Engineer: The target is a bacterial co-chaperone DjlA N-terminal domain-containing protein: MEKLDELKKSLLADGKIDKEEVEQLRKVLYADGVIDAEEVAFLFELNDAVSGENNAPEWKEFFVEAISDNILADGEIDEEEVKILSEKIGADGQVDETEKALLLNLKAKAKNFPAALDSLLK

The starting design is a 69-residue minibinder: QNEPFDENFARSMFRKFRLLVRRIRRLLRAPPTGRNIRRLRDAIYQLIKIIRRVRRDPRLRRFFIRQLQ

Computed backbone of the complex, before any changes:
Amino acid sequence: MEKLDELKKSLLADGKIDKEEVEQLRKVLYADGVIDAEEVAFLFELNDAVSGENNAPEWKEFFVEAISDNILADGEIDEEEVKILSEKIGADGQVDETEKALLLNLKAKAKNFPAALDSLLK
Amino acid sequence: QNEPFDENFARSMFRKFRLLVRRIRRLLRAPPTGRNIRRLRDAIYQLIKIIRRVRRDPRLRRFFIRQLQ
Repeated sequence: MEKLDELKKSLLADGKIDKEEVEQLRKVLYADGVIDAEEVAFLFELNDAVSGENNAPEWKEFFVEAISDNILADGEIDEEEVKILSEKIGADGQVDETEKALLLNLKAKAKNFPAALDSLLK
Repeated sequence: QNEPFDENFARSMFRKFRLLVRRIRRLLRAPPTGRNIRRLRDAIYQLIKIIRRVRRDPRLRRFFIRQLQ
């Protein structure tokens, strides 16, 4: 937690995320090969701070990869994960390009894509 | 029943299963701080999701058993 707070401050010093910062994120978050709920929340928080900025394309790719890895652990999206995604994606009433890419990836790969998440794509 | 077995998905799921077991073992040896307990609970939750999925699918169950031998 403290380490993630320090990383957030460092990454947001210039208000956008470049390729080298994505590689730093990957190293820290995937240190033991799994992404947990704390790190998912961190990635959403970071995205809120840099949404609309001139971020490297690797940022969107990593955001989608890491969160999909957590959500699709068993290939299905359960109701707890729907609640989390709806809270994080719908928080400001707008779905940004990165969040839309996440939802489209989950729709393509999940065995059953819940209707509540489909409504966020409208 | 004609759906082909997705071996790449199964290997990915088994890799995550192994990594979660390793994380759980590490967290059980760590100081029982509030943060460590929350991370332990999340890892157990993810592991249980994988186990439930494997229980429902005879081909995944057979795959996992073979990998554990």

Where do they meet?

Analyst: Two binder helices lie against an acidic surface built around two target loops, Asp32 to Asp36 and Ala73 to Asp78, and their neighbouring helices. All structures and binding outcomes here are computed predictions, with no laboratory measurement behind them.

Engineer: The first candidate is D42S/I48M/R61M. Binder Asp42 grazes target Asp36 and Ala37, while Ile48 and Arg61 have no lasting contact.

Analyst: Predicted binding is about the same, so the starting design remains the incumbent. Ser42 hydrogen-bonds to the backbone of target Ala37, and neither methionine engages.

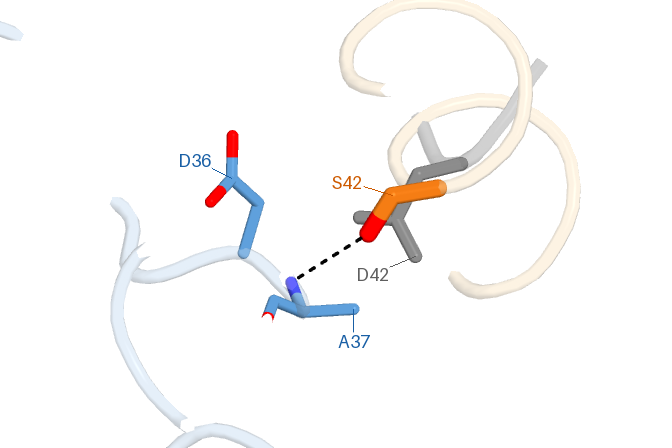
D42S near target Asp36 and Ala37, with the old side chain gray, the new one orange and target residues blue. These views use one predicted model apiece and draw its polar contacts as dashes; the text follows the consensus of the predictions, so the two can differ.

Engineer: What about Q67M? Gln67, on the binder's third helix, is off the interface.

Analyst: Affinity is expected to stay much as it is, and the edit is dropped. Met67 doesn't reach the target either.

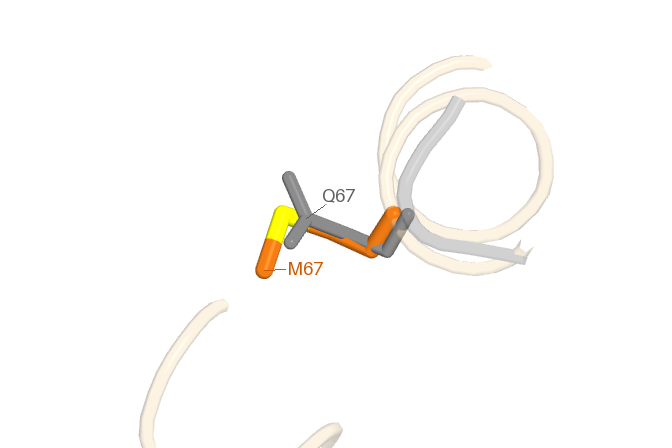
Q67M, with no target residue close enough to draw.

Engineer: Take K16H/R35M/D42V/R53H. Besides Asp42, it replaces Lys16, Arg35 and Arg53, which form salt bridges with target Asp69, Glu38 and Glu76 respectively.

Analyst: That candidate is predicted to bind far worse, with no reliable pose. Histidine is mostly neutral, so three positive charges go at once, probably a heavy cost against this acidic surface.

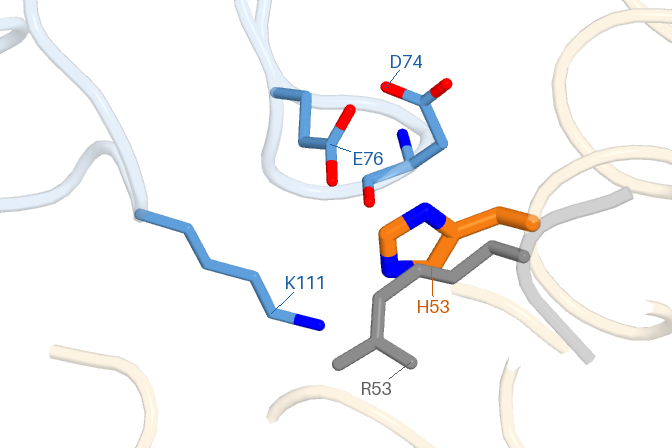
R53H with target Asp74, Glu76 and Lys111.

Engineer: And R39Y/Y45I/R56Y? On the binder's second helix, Arg39 pairs with target Asp36 and Glu39, Tyr45 hydrogen-bonds to Asp78, and Arg56 pairs with Glu76.

Analyst: These edits are expected to reduce affinity sharply, and the placement becomes uncertain. Tyrosine cannot make salt bridges and isoleucine has no polar group, which may explain it.

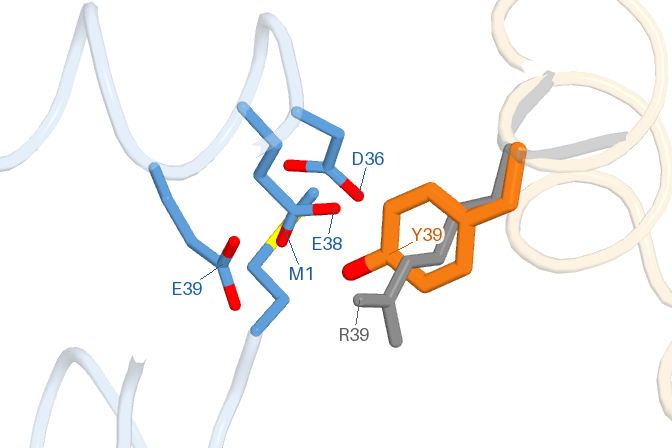
R39Y laid onto the earlier pose, with target Met1, Asp36, Glu38 and Glu39.

Engineer: R26M changes a first-helix arginine that pairs with target Asp32.

Analyst: Predicted binding hardly moves, and the incumbent stays. Met26 makes no stable contact, so that bridge seems dispensable, perhaps because binder Arg23 also reaches Asp32.

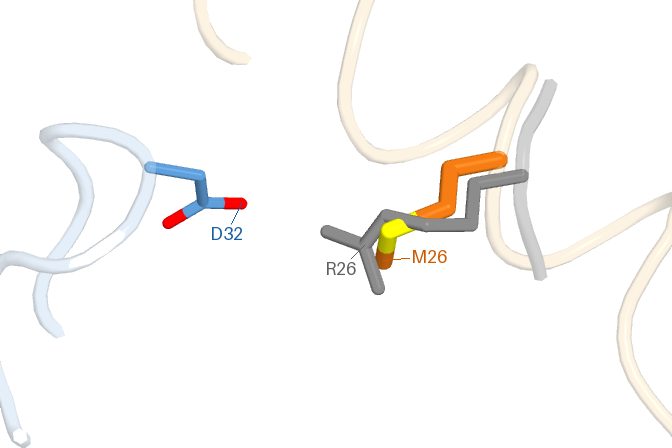
R26M beside target Asp32.

Engineer: How does K16R/R38I/K49I fare? Lys16 holds target Asp69, Arg38 is unengaged, and Lys49 bridges target Asp74, Asp78 and Glu81.

Analyst: It is predicted to bind much worse and has no dependable pose. Isoleucine would leave that acidic cluster without its partner, though the other edits may contribute.

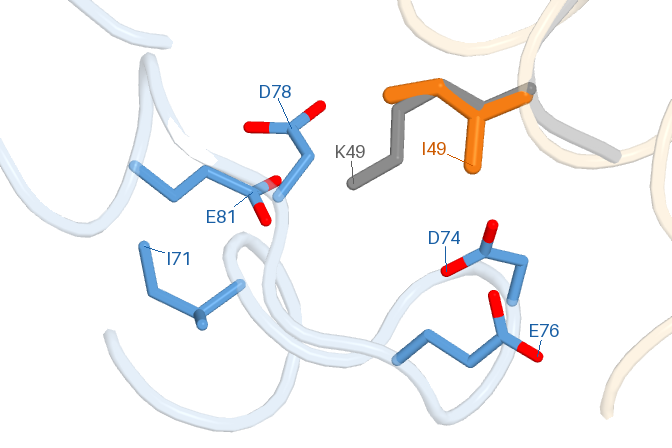
K49I laid onto the earlier pose, with target Ile71, Asp74, Glu76, Asp78 and Glu81.

Engineer: Consider R23Y/R26Q/D42L/K49R. Arg23 bridges target Asp32 and Asp36 and hydrogen-bonds to the Val34 backbone. Arg26, Asp42 and Lys49 sit as before.

Analyst: The set is expected to reduce affinity greatly, leaving no trustworthy placement. Both partners of target Asp32 disappear. Arginine keeps the charge at binder position 49 but may be too bulky; the effects can't be separated.

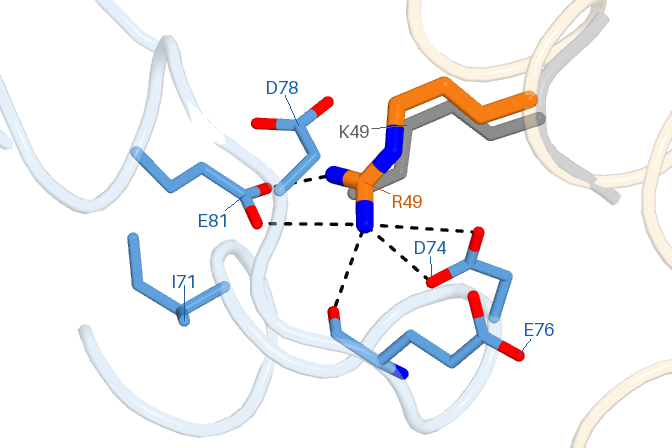
K49R with target Ile71, Asp74, Glu76, Asp78 and Glu81.

Engineer: What does R35I do? Binder Arg35 rests against target Met1 and Glu38, forming a salt bridge with the latter.

Analyst: This one is predicted to bind better and becomes the incumbent. Binder Ile35 lies against target Glu38, binder Arg38 takes over the bridge, and Arg39 settles against target Asp36. The likely benefit is added packing with the charge pairing preserved.

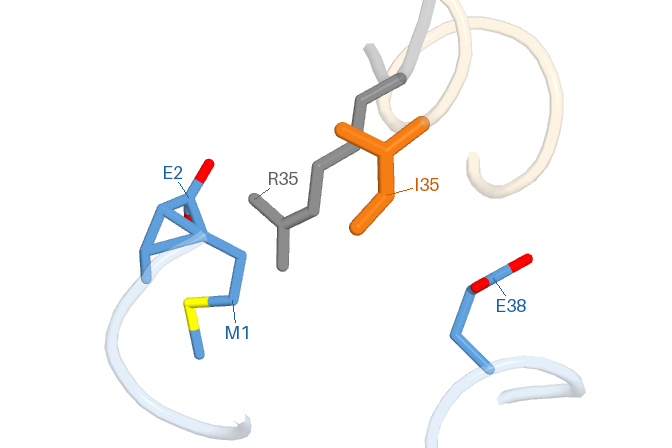
R35I with target Met1, Glu2 and Glu38.

Engineer: Now R11M/R23K/Y45R. Arg11 has no regular partner, Arg23 contacts target Asp32, Val34 and Asp36, and Tyr45 hydrogen-bonds to Asp78.

Analyst: Together they are expected to enhance affinity substantially, and all three enter the incumbent. Lys23 keeps both aspartate bridges. Arg45 pairs with target Glu81, hydrogen-bonds to Asn70 and lies against Glu80, while Met11 stays unengaged. Binder Asp42 also gains a hydrogen bond to target Asn70. A long cation plausibly suits the acids around position 45, but no edit is isolated.

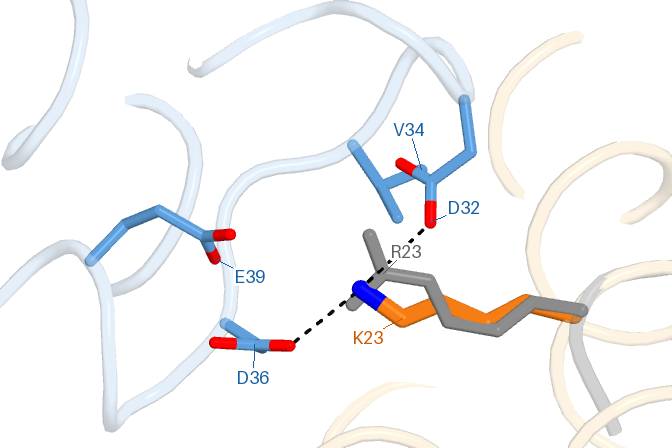
R23K with target Asp32, Val34, Asp36 and Glu39.

Engineer: Then there's I35S/R39F/K49I/R53K. Binder Ile35 touches target Glu38, Arg39 bridges Asp36 and Glu39, Lys49 bridges Asp74 and Glu81, and Arg53 bridges Glu76.

Analyst: The candidate is predicted to bind far worse, with no convincing pose. Hydrophobic replacements at 39 and 49 remove charge pairing at both target loops, a likely cause.

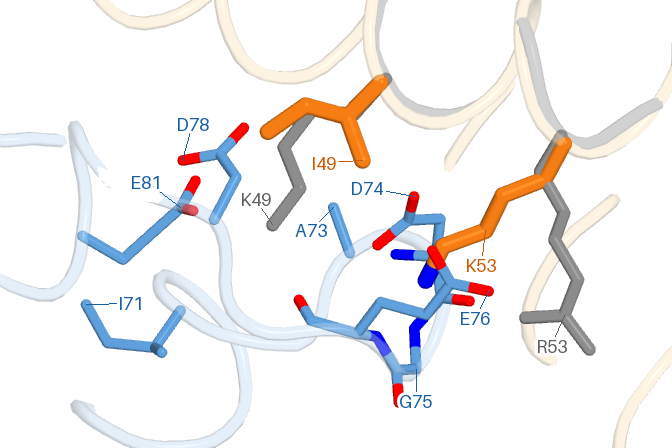
K49I/R53K laid onto the earlier pose, with target Ile71, Ala73, Asp74, Gly75, Glu76, Asp78 and Glu81.

Engineer: And K23N alone? Lys23 lies across target Val34, pairing with Asp32 and Asp36.

Analyst: It is expected to reduce affinity, so lysine stays. Asn23 only hydrogen-bonds to the backbone of target Asp32. Short and neutral, it loses both bridges, which suggests this position needs reach and charge.

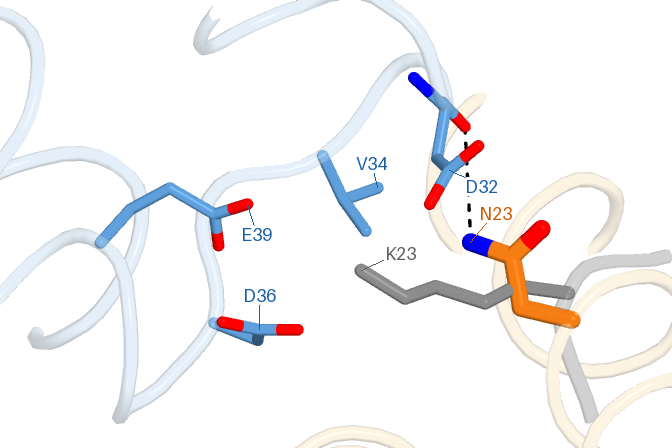
K23N with target Asp32, Val34, Asp36 and Glu39.

Engineer: Take L19Q/L20Y/Q46L/R53H. Both leucines touch target Val34. Gln46 hydrogen-bonds to the backbone of target Ile35 and touches Ala73, and Arg53 pairs with Glu76.

Analyst: Predicted binding is much worse. Gln19 and Tyr20 still touch target Val34, and Tyr20 hydrogen-bonds to the target's Ile35 backbone, but Leu46 makes only glancing contacts. His53 hydrogen-bonds to target Asp74 and Lys111 without bridging Glu76. The new bonds apparently don't compensate for those lost.

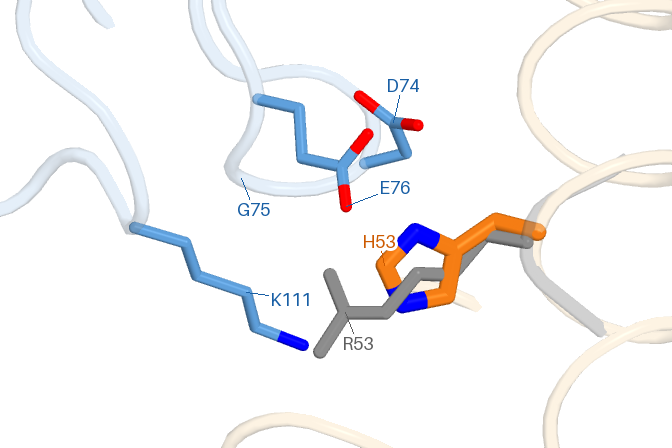
R53H with target Asp74, Gly75, Glu76 and Lys111.

Engineer: What about F9Y/K16R/D42K? Phe9 touches target Gly75, Lys16 hydrogen-bonds to the Asp69 backbone, and Asp42 to Asn70 and the Ala37 backbone.

Analyst: The edits are expected to reduce affinity severely, and no reliable pose emerges. Adding positive charge is evidently not enough. Lysine may fit poorly where Asp42 accepts hydrogen bonds, though either other edit could be responsible.

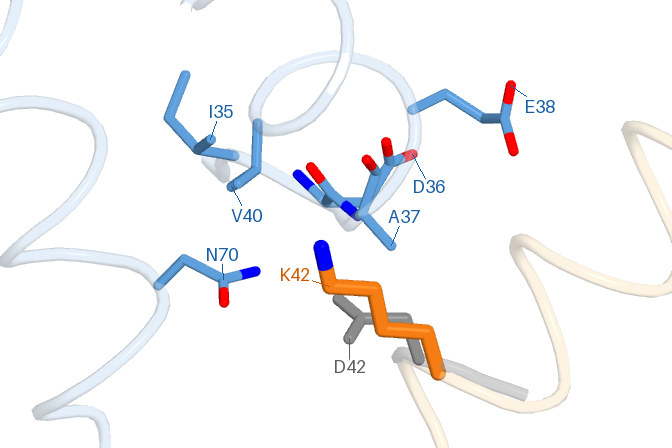
D42K laid onto the earlier pose, with target Ile35, Asp36, Ala37, Glu38, Val40 and Asn70.

Engineer: K23R/R39K/R45Y restores two starting residues and swaps Arg39. At present Lys23 bridges target Asp32 and Asp36, Arg39 bridges Asp36 and Glu39, and Arg45 bridges Glu81.

Analyst: This is predicted to bind far worse. Arg23 keeps both bridges, but Lys39 pairs only with target Asp36, and Tyr45 returns to Asp78, giving up Asn70, Glu80 and Glu81. That points toward positions 39 and 45 without proving either.

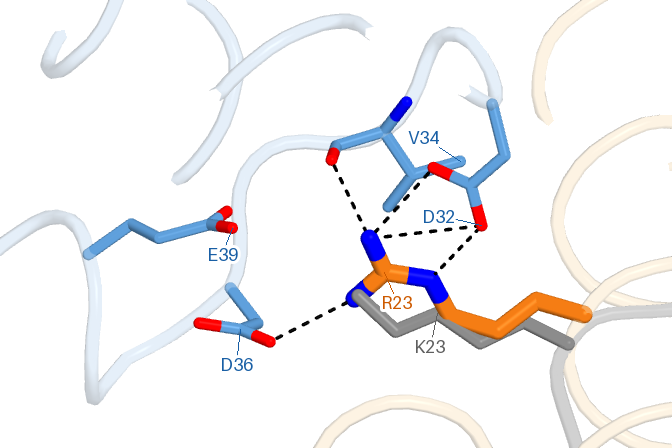
K23R with target Asp32, Val34, Asp36 and Glu39.

Engineer: How about Q1N/S12A/R22A/L47F? None of those binder residues contacts the target consistently.

Analyst: The combination is expected to enhance affinity and becomes the incumbent. The new residues don't engage either. Elsewhere, binder Lys49 regains target Asp78 but loses a backbone bond to Ile71, and binder Glu3 loses its bridge to target Lys111. The contacts don't explain the gain.

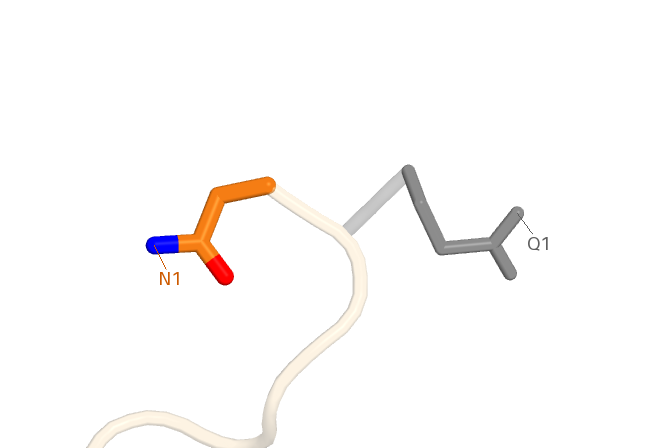
Q1N, with the old binder laid onto the new pose and no target residue close enough to draw.

Engineer: And K16D/Q46E/K49L/I50Y? Lys16, Gln46 and Ile50 all touch target Ala73, while Lys49 bridges Asp74, Asp78 and Glu81.

Analyst: It is predicted to bind much worse, with no credible placement. Two lysines vanish and two acids arrive facing an acidic surface, so repulsion and lost bridges are likely.

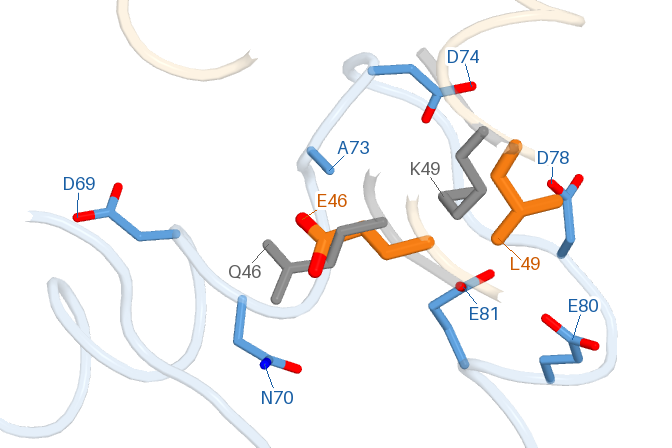
K49L/Q46E laid onto the earlier pose, with target Asp69, Asn70, Ala73, Asp74, Asp78, Glu80 and Glu81.

Engineer: Which design comes out best overall?

Analyst: The incumbent, carrying Q1N/R11M/S12A/R22A/R23K/R35I/Y45R/L47F, is predicted to bind far better than the start, with a confidently modelled interface. Its sequence is: NNEPFDENFAMAMFRKFRLLVAKIRRLLRAPPTGINIRRLRDAIRQFIKIIRRVRRDPRLRRFFIRQLQ

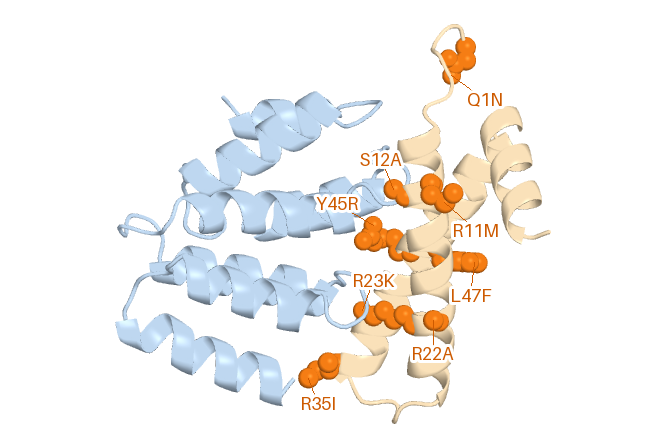
The final complex, target pale blue and binder pale orange, with side chains that differ from the start as orange spheres.

Engineer: So what does this target want from a binder?

Analyst: The predictions favor long, positive side chains placed among its acids: Lys23 at target Asp32 and Asp36, Arg39 at Asp36 and Glu39, Arg45 at Glu81, Lys49 among Asp74, Asp78 and Glu81, and Arg53 and Arg56 at Glu76. They also favor binder Ile35 against target Glu38, with Arg38 supplying the bridge.

Between the charges, the best design sets Leu19 and Leu20 on target Val34 and Ile50 on Ala73, with hydrogen bonds from binder Lys16, Asp42 and Gln46. Binder Arg26 appears optional.

The predictions disfavor a short, neutral residue at 23, stripping several positive charges together, and adding acids near target Ala73. Every candidate that replaces Lys16, Arg39, Lys49 or Arg53 is predicted to bind far worse, even when the charge is kept, although each carries other edits too. Only the preferences at 23 and 35 have support from single edits.